# Varying an antibody Fv against the ATP synthase epsilon chain

The target is the epsilon chain of ATP synthase from Streptococcus pyogenes serotype M2. The binder, an antibody Fv, sits on the strands and connecting loop near the target's N-terminus and reaches across to a neighbouring charged patch. All structures and binding effects described here are computed predictions, not measurements.

Target sequence: MTQMTVQVVTPDGIKYDHHAKCISVTTPDGEMGILPNHINLIAPLQVHEMKIRRGGEDEKVDWIAINGGIIEIKDNVVTIVADSAERDRDIDVSRAERAKLRAEREIAQAETTHNIDEVRRAKVALRRALNRINVSKK

Starting Fv: VH: EVQLVESGAEVKKPGSSVKVSCKASGGIFLRRAMSWVRQAPGQGLEWMGRISPDDGYTRYAQKFQGRVTITADESTSTAYMELSSLRSEDTAVYYCARPGDGSSLDVLDYWGQGTTVTVSS VL: QSALTQPASVSGSLGQSVTISCTGTSSDIGFLNAVSWYQQHPGKAPNLMIYDTNRASGVSNRFSGSKSGNTASLTISGLQAEDEADYYCSSINLDILNVFGGGTKLTVL

The predicted pose of the binder on its target:
């Protein structure tokens, strides 16, 4: 096969559904490139951008902010089930910037009170906000 | 505001095809997918398929695979649904619908007024 | 083909509450939490009311959606005459395609 199907879903619904020639994602073990006819796989995904080359020329590249989740590859279908995900053109940059500032304040406050669990949650929130901001600039 | 305006009612004979158009205005047509949903008289809603207008990528409900063709023309901001090999059971109102900005592709915020297609001999 | 089952009709008196159920298999409705609800008055196009647990813009807080396992529910409190309509649930199946329920006619007594 010369193409694969790529689907990104979250609890809120379908965020992306298209053919692709090449996909880049990030797992805990590093970046992973996926081409058609890849072996079957299930793996966790880091909070990171996903790059999708739909076909032909570089002008058909889609960028998606993946904010944690799982990738499944089965029978040339790539399904991403994410906690949240937004395509670059769907990102509300102002909201992402406000989320960044909120997370930075929460980290500072939680460190003052030595609340390890709050620091961890606030750092995840910060990574998600930075991911959205980075993808919106693509 | 996004507005979806569909083509006028059609009367067709069994075995023929129908092509319904859906023109989008007041928004950016190419940013969001477009779905087609039909409703037979006295019956419920039935999702037929979806198109990505920027390059024509489609997904179809299994029931319609092989009979439905959904296309789009970005220059006129118009989507089309063509249903072939018509039968009396295809008599229905045909809606175009799309998600709002930021919504998931399956969440249909905007609907056309519906196009009545009657298949009779 | 869609296996989302709704009651054909429900009724309630002005000011009371009703709940409309939407049930399917785990492959048709239990896969994701993405359930939407549409209201349709006679002769009109459907109107989005609920997506997941959120109200669509302009929808009264009398409308709420919930889901447990393979059953989604639309609850309408403080029934008003204009709530009399057909209601449809929608979900995403394992093939990542839309499915609809068969519809429920709500009568306000």

Numbering is sequential along each chain, not by an antibody scheme. Each trial modifies, and is compared with, the working design, meaning the best so far.

## Trial 1: light-chain 95

Light-chain Asp95, in CDR-L3, only grazes target Gln7. The substitution is Asp95 to His.

The variant ranks higher and becomes the working design. Histidine is just as marginal against Gln7, and light-chain Ile92 loses contact with target Gly13, so the contacts do not explain the gain.

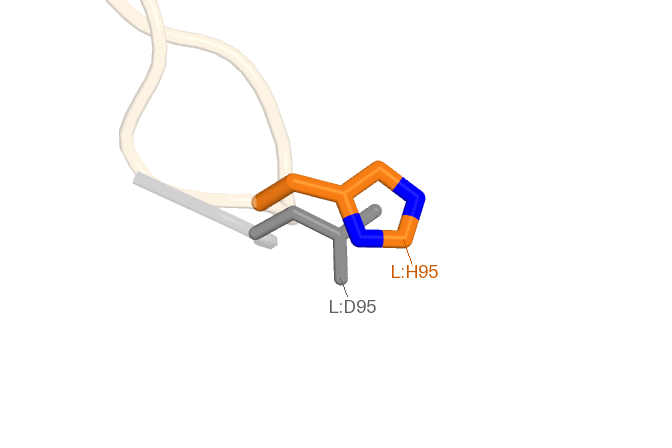
Light-chain Asp95 to His, with the old side chain gray and the new orange; target residues, blue in close-ups, are too distant to appear here. Here and below, any dashes link polar atoms that lie close in one sampled model; the text counts only contacts that most of the models share.

## Trial 2: heavy-chain 30 and 104

Heavy-chain Leu30 to Ser is paired with heavy-chain Ser104 to Thr. Leu30 brushes target Arg89, while Ser104, in CDR-H3, rests on target Gly13 and hydrogen-bonds to Lys15 and the Asp12 backbone.

The predicted effect is positive, and both are kept. Ser30 makes no lasting contact, but Thr104 trades the hydrogen bonds for packing along target Asp12 through Lys15. Its extra methyl probably improves the fit, though neither substitution is tested alone.

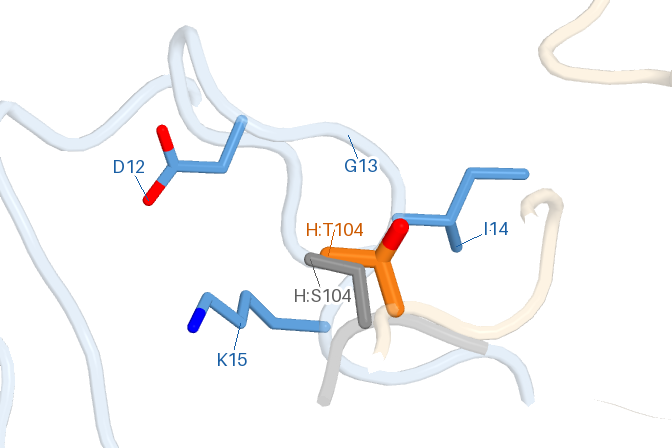
Heavy-chain Ser104 to Thr, beside target Asp12, Gly13, Ile14 and Lys15.

## Trial 3: heavy-chain 105 and 106

Next come heavy-chain Leu105 to Val and Asp106 to His. Leu105 bonds backbone to backbone with target Ile14 and lies against Ile14, Tyr16 and Asp17. Asp106 also touches Ile14 and hydrogen-bonds to its backbone.

The pair ranks far lower and is dropped. The Fv cannot be placed reliably, so there are no new contacts to interpret. A branched valine or bulky histidine may disturb the backbone pairing.

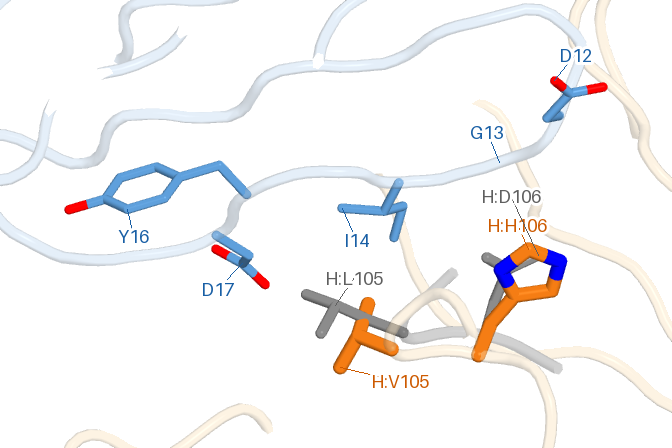
Heavy-chain Leu105 to Val and Asp106 to His, with target Ile14, Tyr16 and Asp17.

## Trial 4: heavy-chain 54

Heavy-chain Asp54 to Tyr replaces a CDR-H2 residue that forms a salt bridge with target Arg54.

This is predicted to be very harmful, so aspartate stays. Tyrosine leans on Arg54 and hydrogen-bonds to it and to target Asp62, but neutral contacts apparently cannot replace the charge pair.

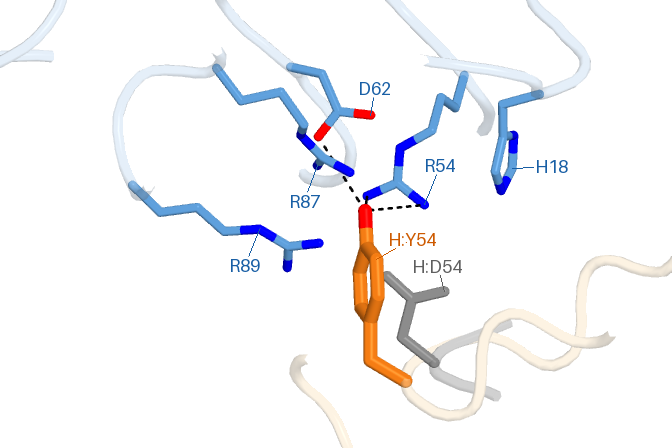
Heavy-chain Asp54 to Tyr, among target His18, Arg54, Asp62, Arg87 and Arg89.

## Trial 5: heavy-chain 32 and 106

The substitutions are heavy-chain Arg32 to Gln and Asp106 to Asn. Arg32 has no stable partner in the working design, whereas Asp106 holds target Ile14 through packing and a hydrogen bond to its backbone.

The variant is predicted to bind more tightly, and both substitutions carry forward. Gln32 remains unengaged and Asn106 reproduces the aspartate's contacts, so no new interaction accounts for the gain. Shedding unpaired charges might make the surface cheaper to bury.

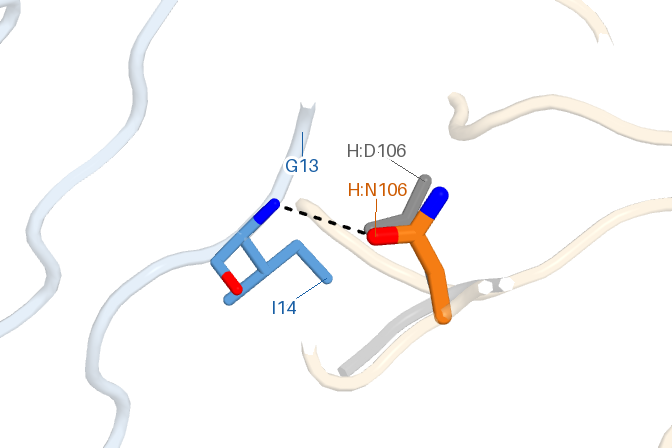
Heavy-chain Asp106 to Asn, next to target Gly13 and Ile14.

## Trial 6: heavy-chain 54 and light-chain 33

Heavy-chain Asp54 to Glu accompanies light-chain Asn33 to Glu. Asp54 now pairs with target Arg54 and Lys60, while Asn33 skims target Thr10 and Pro11.

The result ranks slightly lower and is not kept. Glu54 retains Arg54 but exchanges Lys60 for target Arg87 and Arg89, and Glu33 hardly reaches Pro11. Preserving the negative charge at 54 may be why this costs much less than tyrosine.

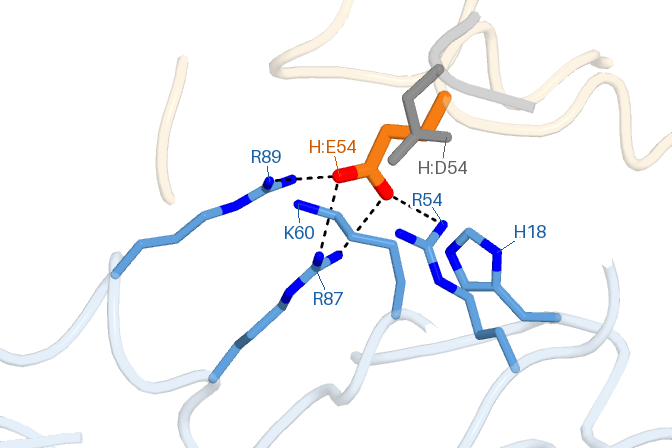
Heavy-chain Asp54 to Glu, with target Arg54, Lys60, Arg87 and Arg89.

## Trial 7: heavy-chain 104 and 105

Here heavy-chain Thr104 to Gly joins heavy-chain Leu105 to Ile. Thr104 covers target Asp12 through Lys15, and Leu105 contacts target Ile14 and Tyr16.

The predicted effect is slightly negative, leaving the working design unchanged. Ile105 preserves leucine's packing and backbone bond and adds target Asp17, but Gly104 scarcely meets the target. The missing threonine side chain is the likelier cost.

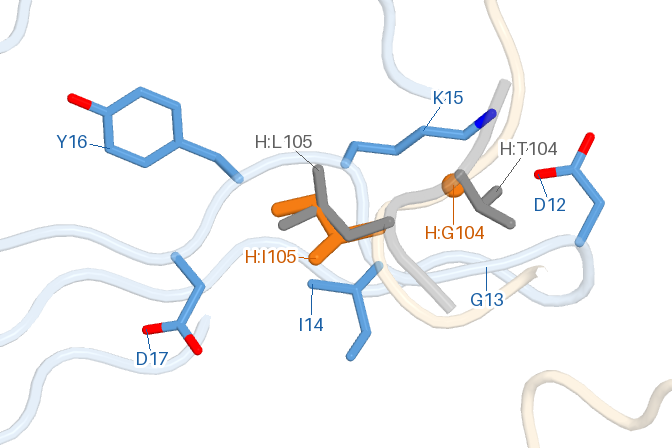
Heavy-chain Thr104 to Gly and Leu105 to Ile, along target Asp12 through Asp17.

## Trial 8: heavy-chain 50 and 104

This trial combines heavy-chain Arg50 to Thr and Thr104 to Asn. Arg50 forms a salt bridge with target Asp17, and Thr104 lies along target Asp12 through Lys15.

Predicted binding is much weaker, and neither is retained. Asn104 gains hydrogen bonds to target Asp12 and Lys15, but Thr50 has no steady partner, and heavy-chain Tyr57 also lets go of Asp17. The losses around that aspartate probably dominate.

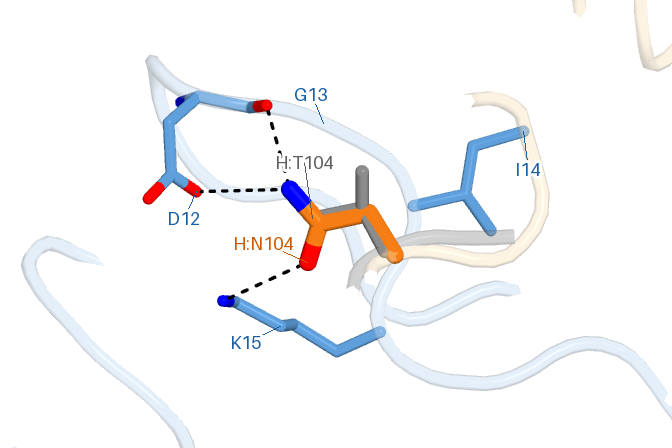
Heavy-chain Thr104 to Asn, beside target Asp12 through Lys15.

## Trial 9: heavy-chain 50 and light-chain 33

Heavy-chain Arg50 to Ser changes the same partner of target Asp17, this time alongside light-chain Asn33 to Leu, at the fringe of target Thr10 and Pro11.

The combination is expected to hurt badly and is set aside. Leu33 finds target Val9, but Ser50 holds nothing, and heavy-chain Tyr57 again loses Asp17. The repetition suggests that Arg50 both pairs with the carboxylate and helps organise its surroundings.

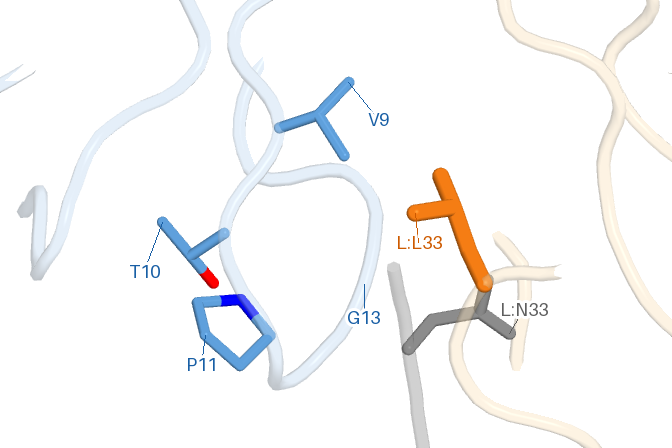
Light-chain Asn33 to Leu, near target Val9, Thr10, Pro11 and Gly13.

## Trial 10: heavy-chain 50

Heavy-chain Arg50 to Tyr alters this salt-bridge partner of target Asp17 on its own.

It ranks lower, so arginine remains. Tyrosine is long enough to touch Asp17 and hydrogen-bond to it, although heavy-chain Arg59 loses its packing there. Reach seems to recover part of what the short side chains give up, with positive charge still preferred.

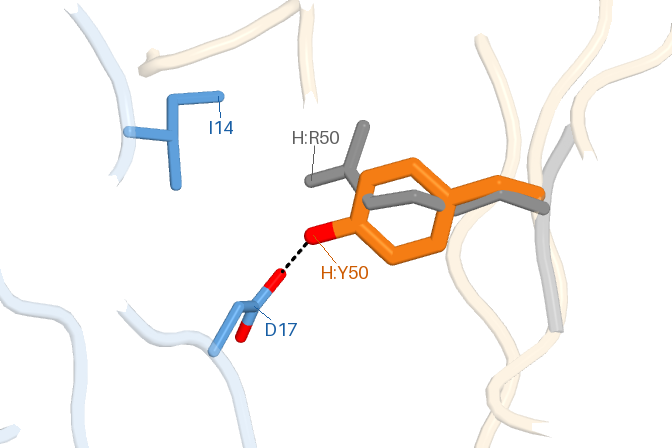
Heavy-chain Arg50 to Tyr, with target Ile14 and Asp17.

## Trial 11: heavy-chain 59

Heavy-chain Arg59 also forms a salt bridge with target Asp17 and lies against it. The substitution is Arg59 to Lys.

It is predicted to be harmless but no improvement, and the working design keeps arginine. Lysine maintains the salt bridge without the packing, while heavy-chain Asp55 loses its hydrogen bond to target His18. Charge appears to matter more than shape at 59.

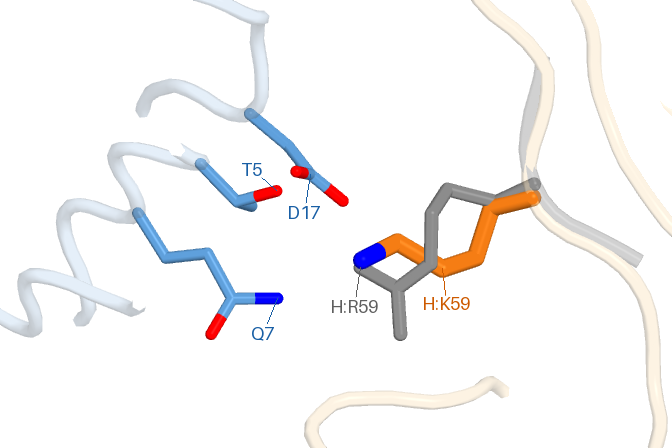
Heavy-chain Arg59 to Lys, near target Thr5, Gln7 and Asp17.

## Trial 12: heavy-chain 57

Heavy-chain Tyr57 to Arg replaces a residue that spans target Asp17, His18 and His19 and hydrogen-bonds to Asp17.

The predicted effect is strongly negative, and tyrosine stays. No trustworthy binding orientation emerges. Arginine could in principle pair with Asp17, but a flexible chain may be a poor replacement for the ring's broad surface.

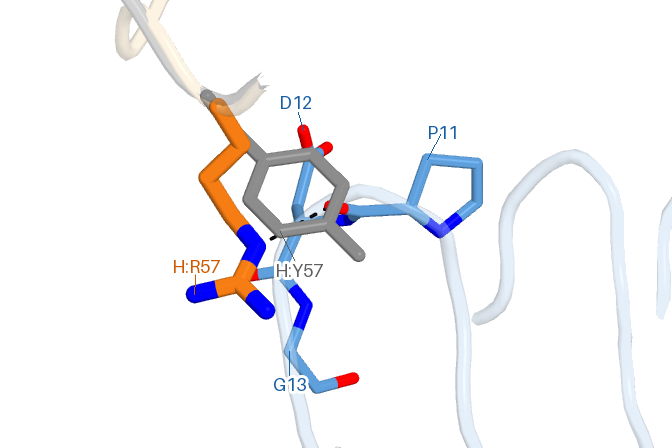
Heavy-chain Tyr57 to Arg, with the old binder laid onto the new pose and target Pro11, Asp12 and Gly13 drawn.

## Trial 13: heavy-chain 52 and light-chain 96

Heavy-chain Ser52 to Asp comes with light-chain Ile96 to Thr. Ser52 lightly touches target Asp17 and His18, while Ile96 nestles against target Gln7, Val9 and Ile14.

This variant is predicted to bind more weakly and is discarded. Thr96 hydrogen-bonds to Gln7 but gives up Val9, and Asp52 only grazes target His18 and Arg54. Lost hydrophobic contact, an extra acid near Asp17, or both could be responsible.

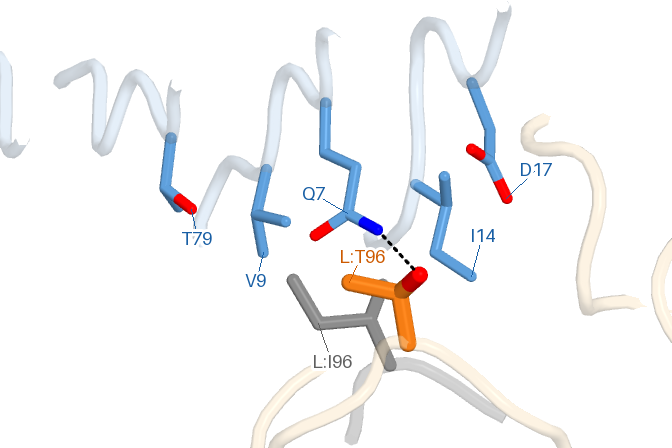
Light-chain Ile96 to Thr, with target Gln7, Val9 and Ile14.

## Trial 14: heavy-chain 106 and light-chain 96

Heavy-chain Asn106 to Met and light-chain Ile96 to Gln both alter neighbours of target Ile14. Asn106 bonds to its backbone, and Ile96 touches it along with target Gln7 and Val9.

Together they rank far lower, and neither is kept. The modelled complex is too uncertain to read. Methionine lacks asparagine's hydrogen-bonding amide, and glutamine brings polarity to a greasy patch, so either might be at fault.

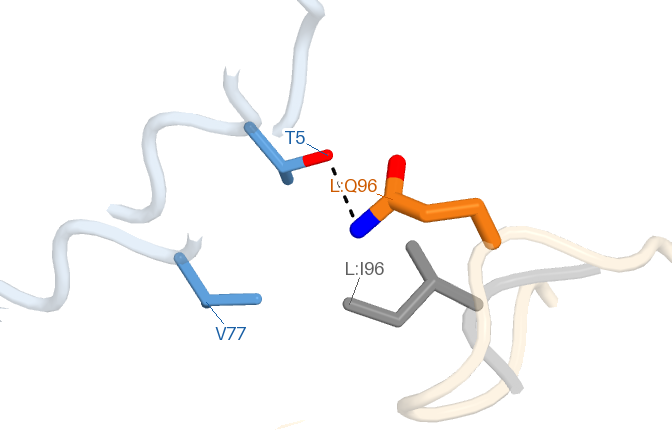
Light-chain Ile96 to Gln, with the old binder laid onto the new pose and target Thr5 and Val77 drawn.

## Trial 15: heavy-chain 104 and light-chain 34

Heavy-chain Thr104 to Ser is combined with light-chain Ala34 to Phe. Thr104 covers target Asp12 through Lys15, and Ala34 bonds backbone to backbone with target Pro11.

The pair is expected to hurt, so the working design stands. Ser104 regains its bond to the Asp12 backbone but packs only against Gly13. Phe34 meets target Asp12 and Gly13 and loses the Pro11 bond, perhaps because its bulk displaces the backbone. Either loss could contribute.

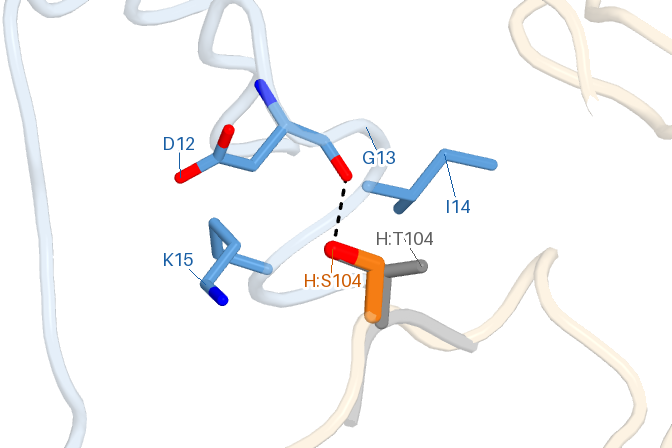
Heavy-chain Thr104 to Ser, beside target Asp12 through Lys15.

## Trial 16: heavy-chain 55

Heavy-chain Asp55 to Tyr changes a residue that touches and hydrogen-bonds to target His18 and forms a salt bridge with target Arg54.

The substitution is predicted to be very harmful and is rejected. Tyr55 finds no stable contact, and heavy-chain Tyr57 loses its hydrogen bond to target Asp17. New contacts elsewhere, including with target Arg89 and Asp90, apparently cannot make up for a small, well-placed acid.

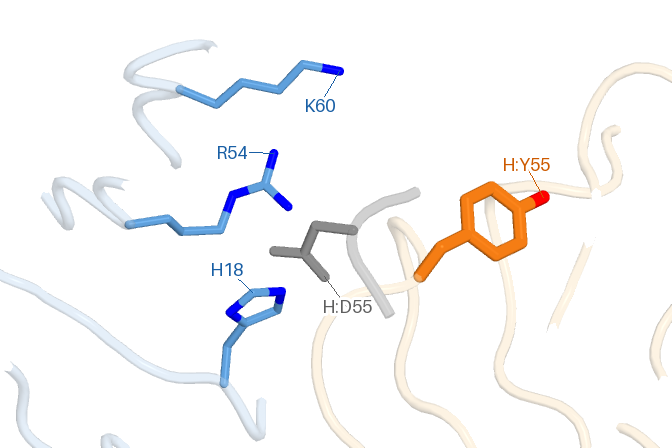
Heavy-chain Asp55 to Tyr, with target His18, Arg54 and Lys60.

## The overall best design

The best design is the one from trial 5, carrying light-chain Asp95 to His and heavy-chain Leu30 to Ser, Arg32 to Gln, Ser104 to Thr and Asp106 to Asn. It ranks far higher than the start, and its interface is confidently predicted.

Final Fv: VH: EVQLVESGAEVKKPGSSVKVSCKASGGIFSRQAMSWVRQAPGQGLEWMGRISPDDGYTRYAQKFQGRVTITADESTSTAYMELSSLRSEDTAVYYCARPGDGSTLNVLDYWGQGTTVTVSS VL: QSALTQPASVSGSLGQSVTISCTGTSSDIGFLNAVSWYQQHPGKAPNLMIYDTNRASGVSNRFSGSKSGNTASLTISGLQAEDEADYYCSSINLHILNVFGGGTKLTVL

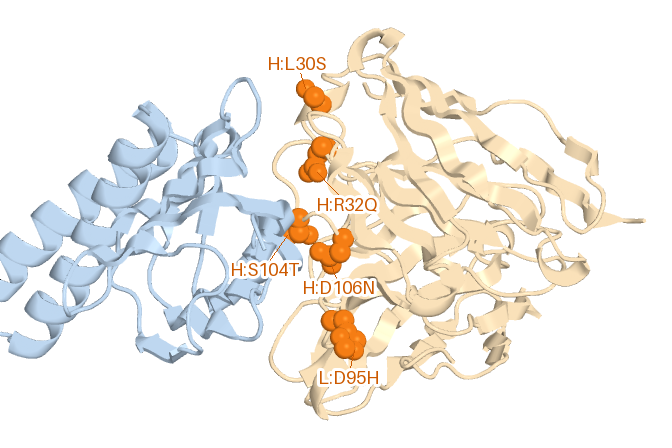
The final complex, with the target pale blue, the binder pale orange and side chains that differ from the start as orange spheres.

## What this target wants from a binder

The predictions favor matched charges in CDR-H2. Target Asp17 is best met by arginine at heavy-chain 50, arginine or lysine at 59, and tyrosine at 57. Target Arg54 and its neighbours call for acids, preferably aspartates, at heavy-chain 54 and 55.

Around target Ile14, the predictions favor close packing and hydrogen bonds to the backbone: threonine at heavy-chain 104, leucine or perhaps isoleucine at 105, and a compact polar residue such as asparagine at 106. Hydrophobic isoleucine suits light-chain 96, and small alanine suits light-chain 34. These preferences come from paired substitutions and are less certain.

The changes to avoid are those that remove the CDR-H2 salt bridges, replace the heavy-chain Tyr57 ring, crowd the backbone bonds or make light-chain 96 polar. In these models, fresh contacts do not repay such losses.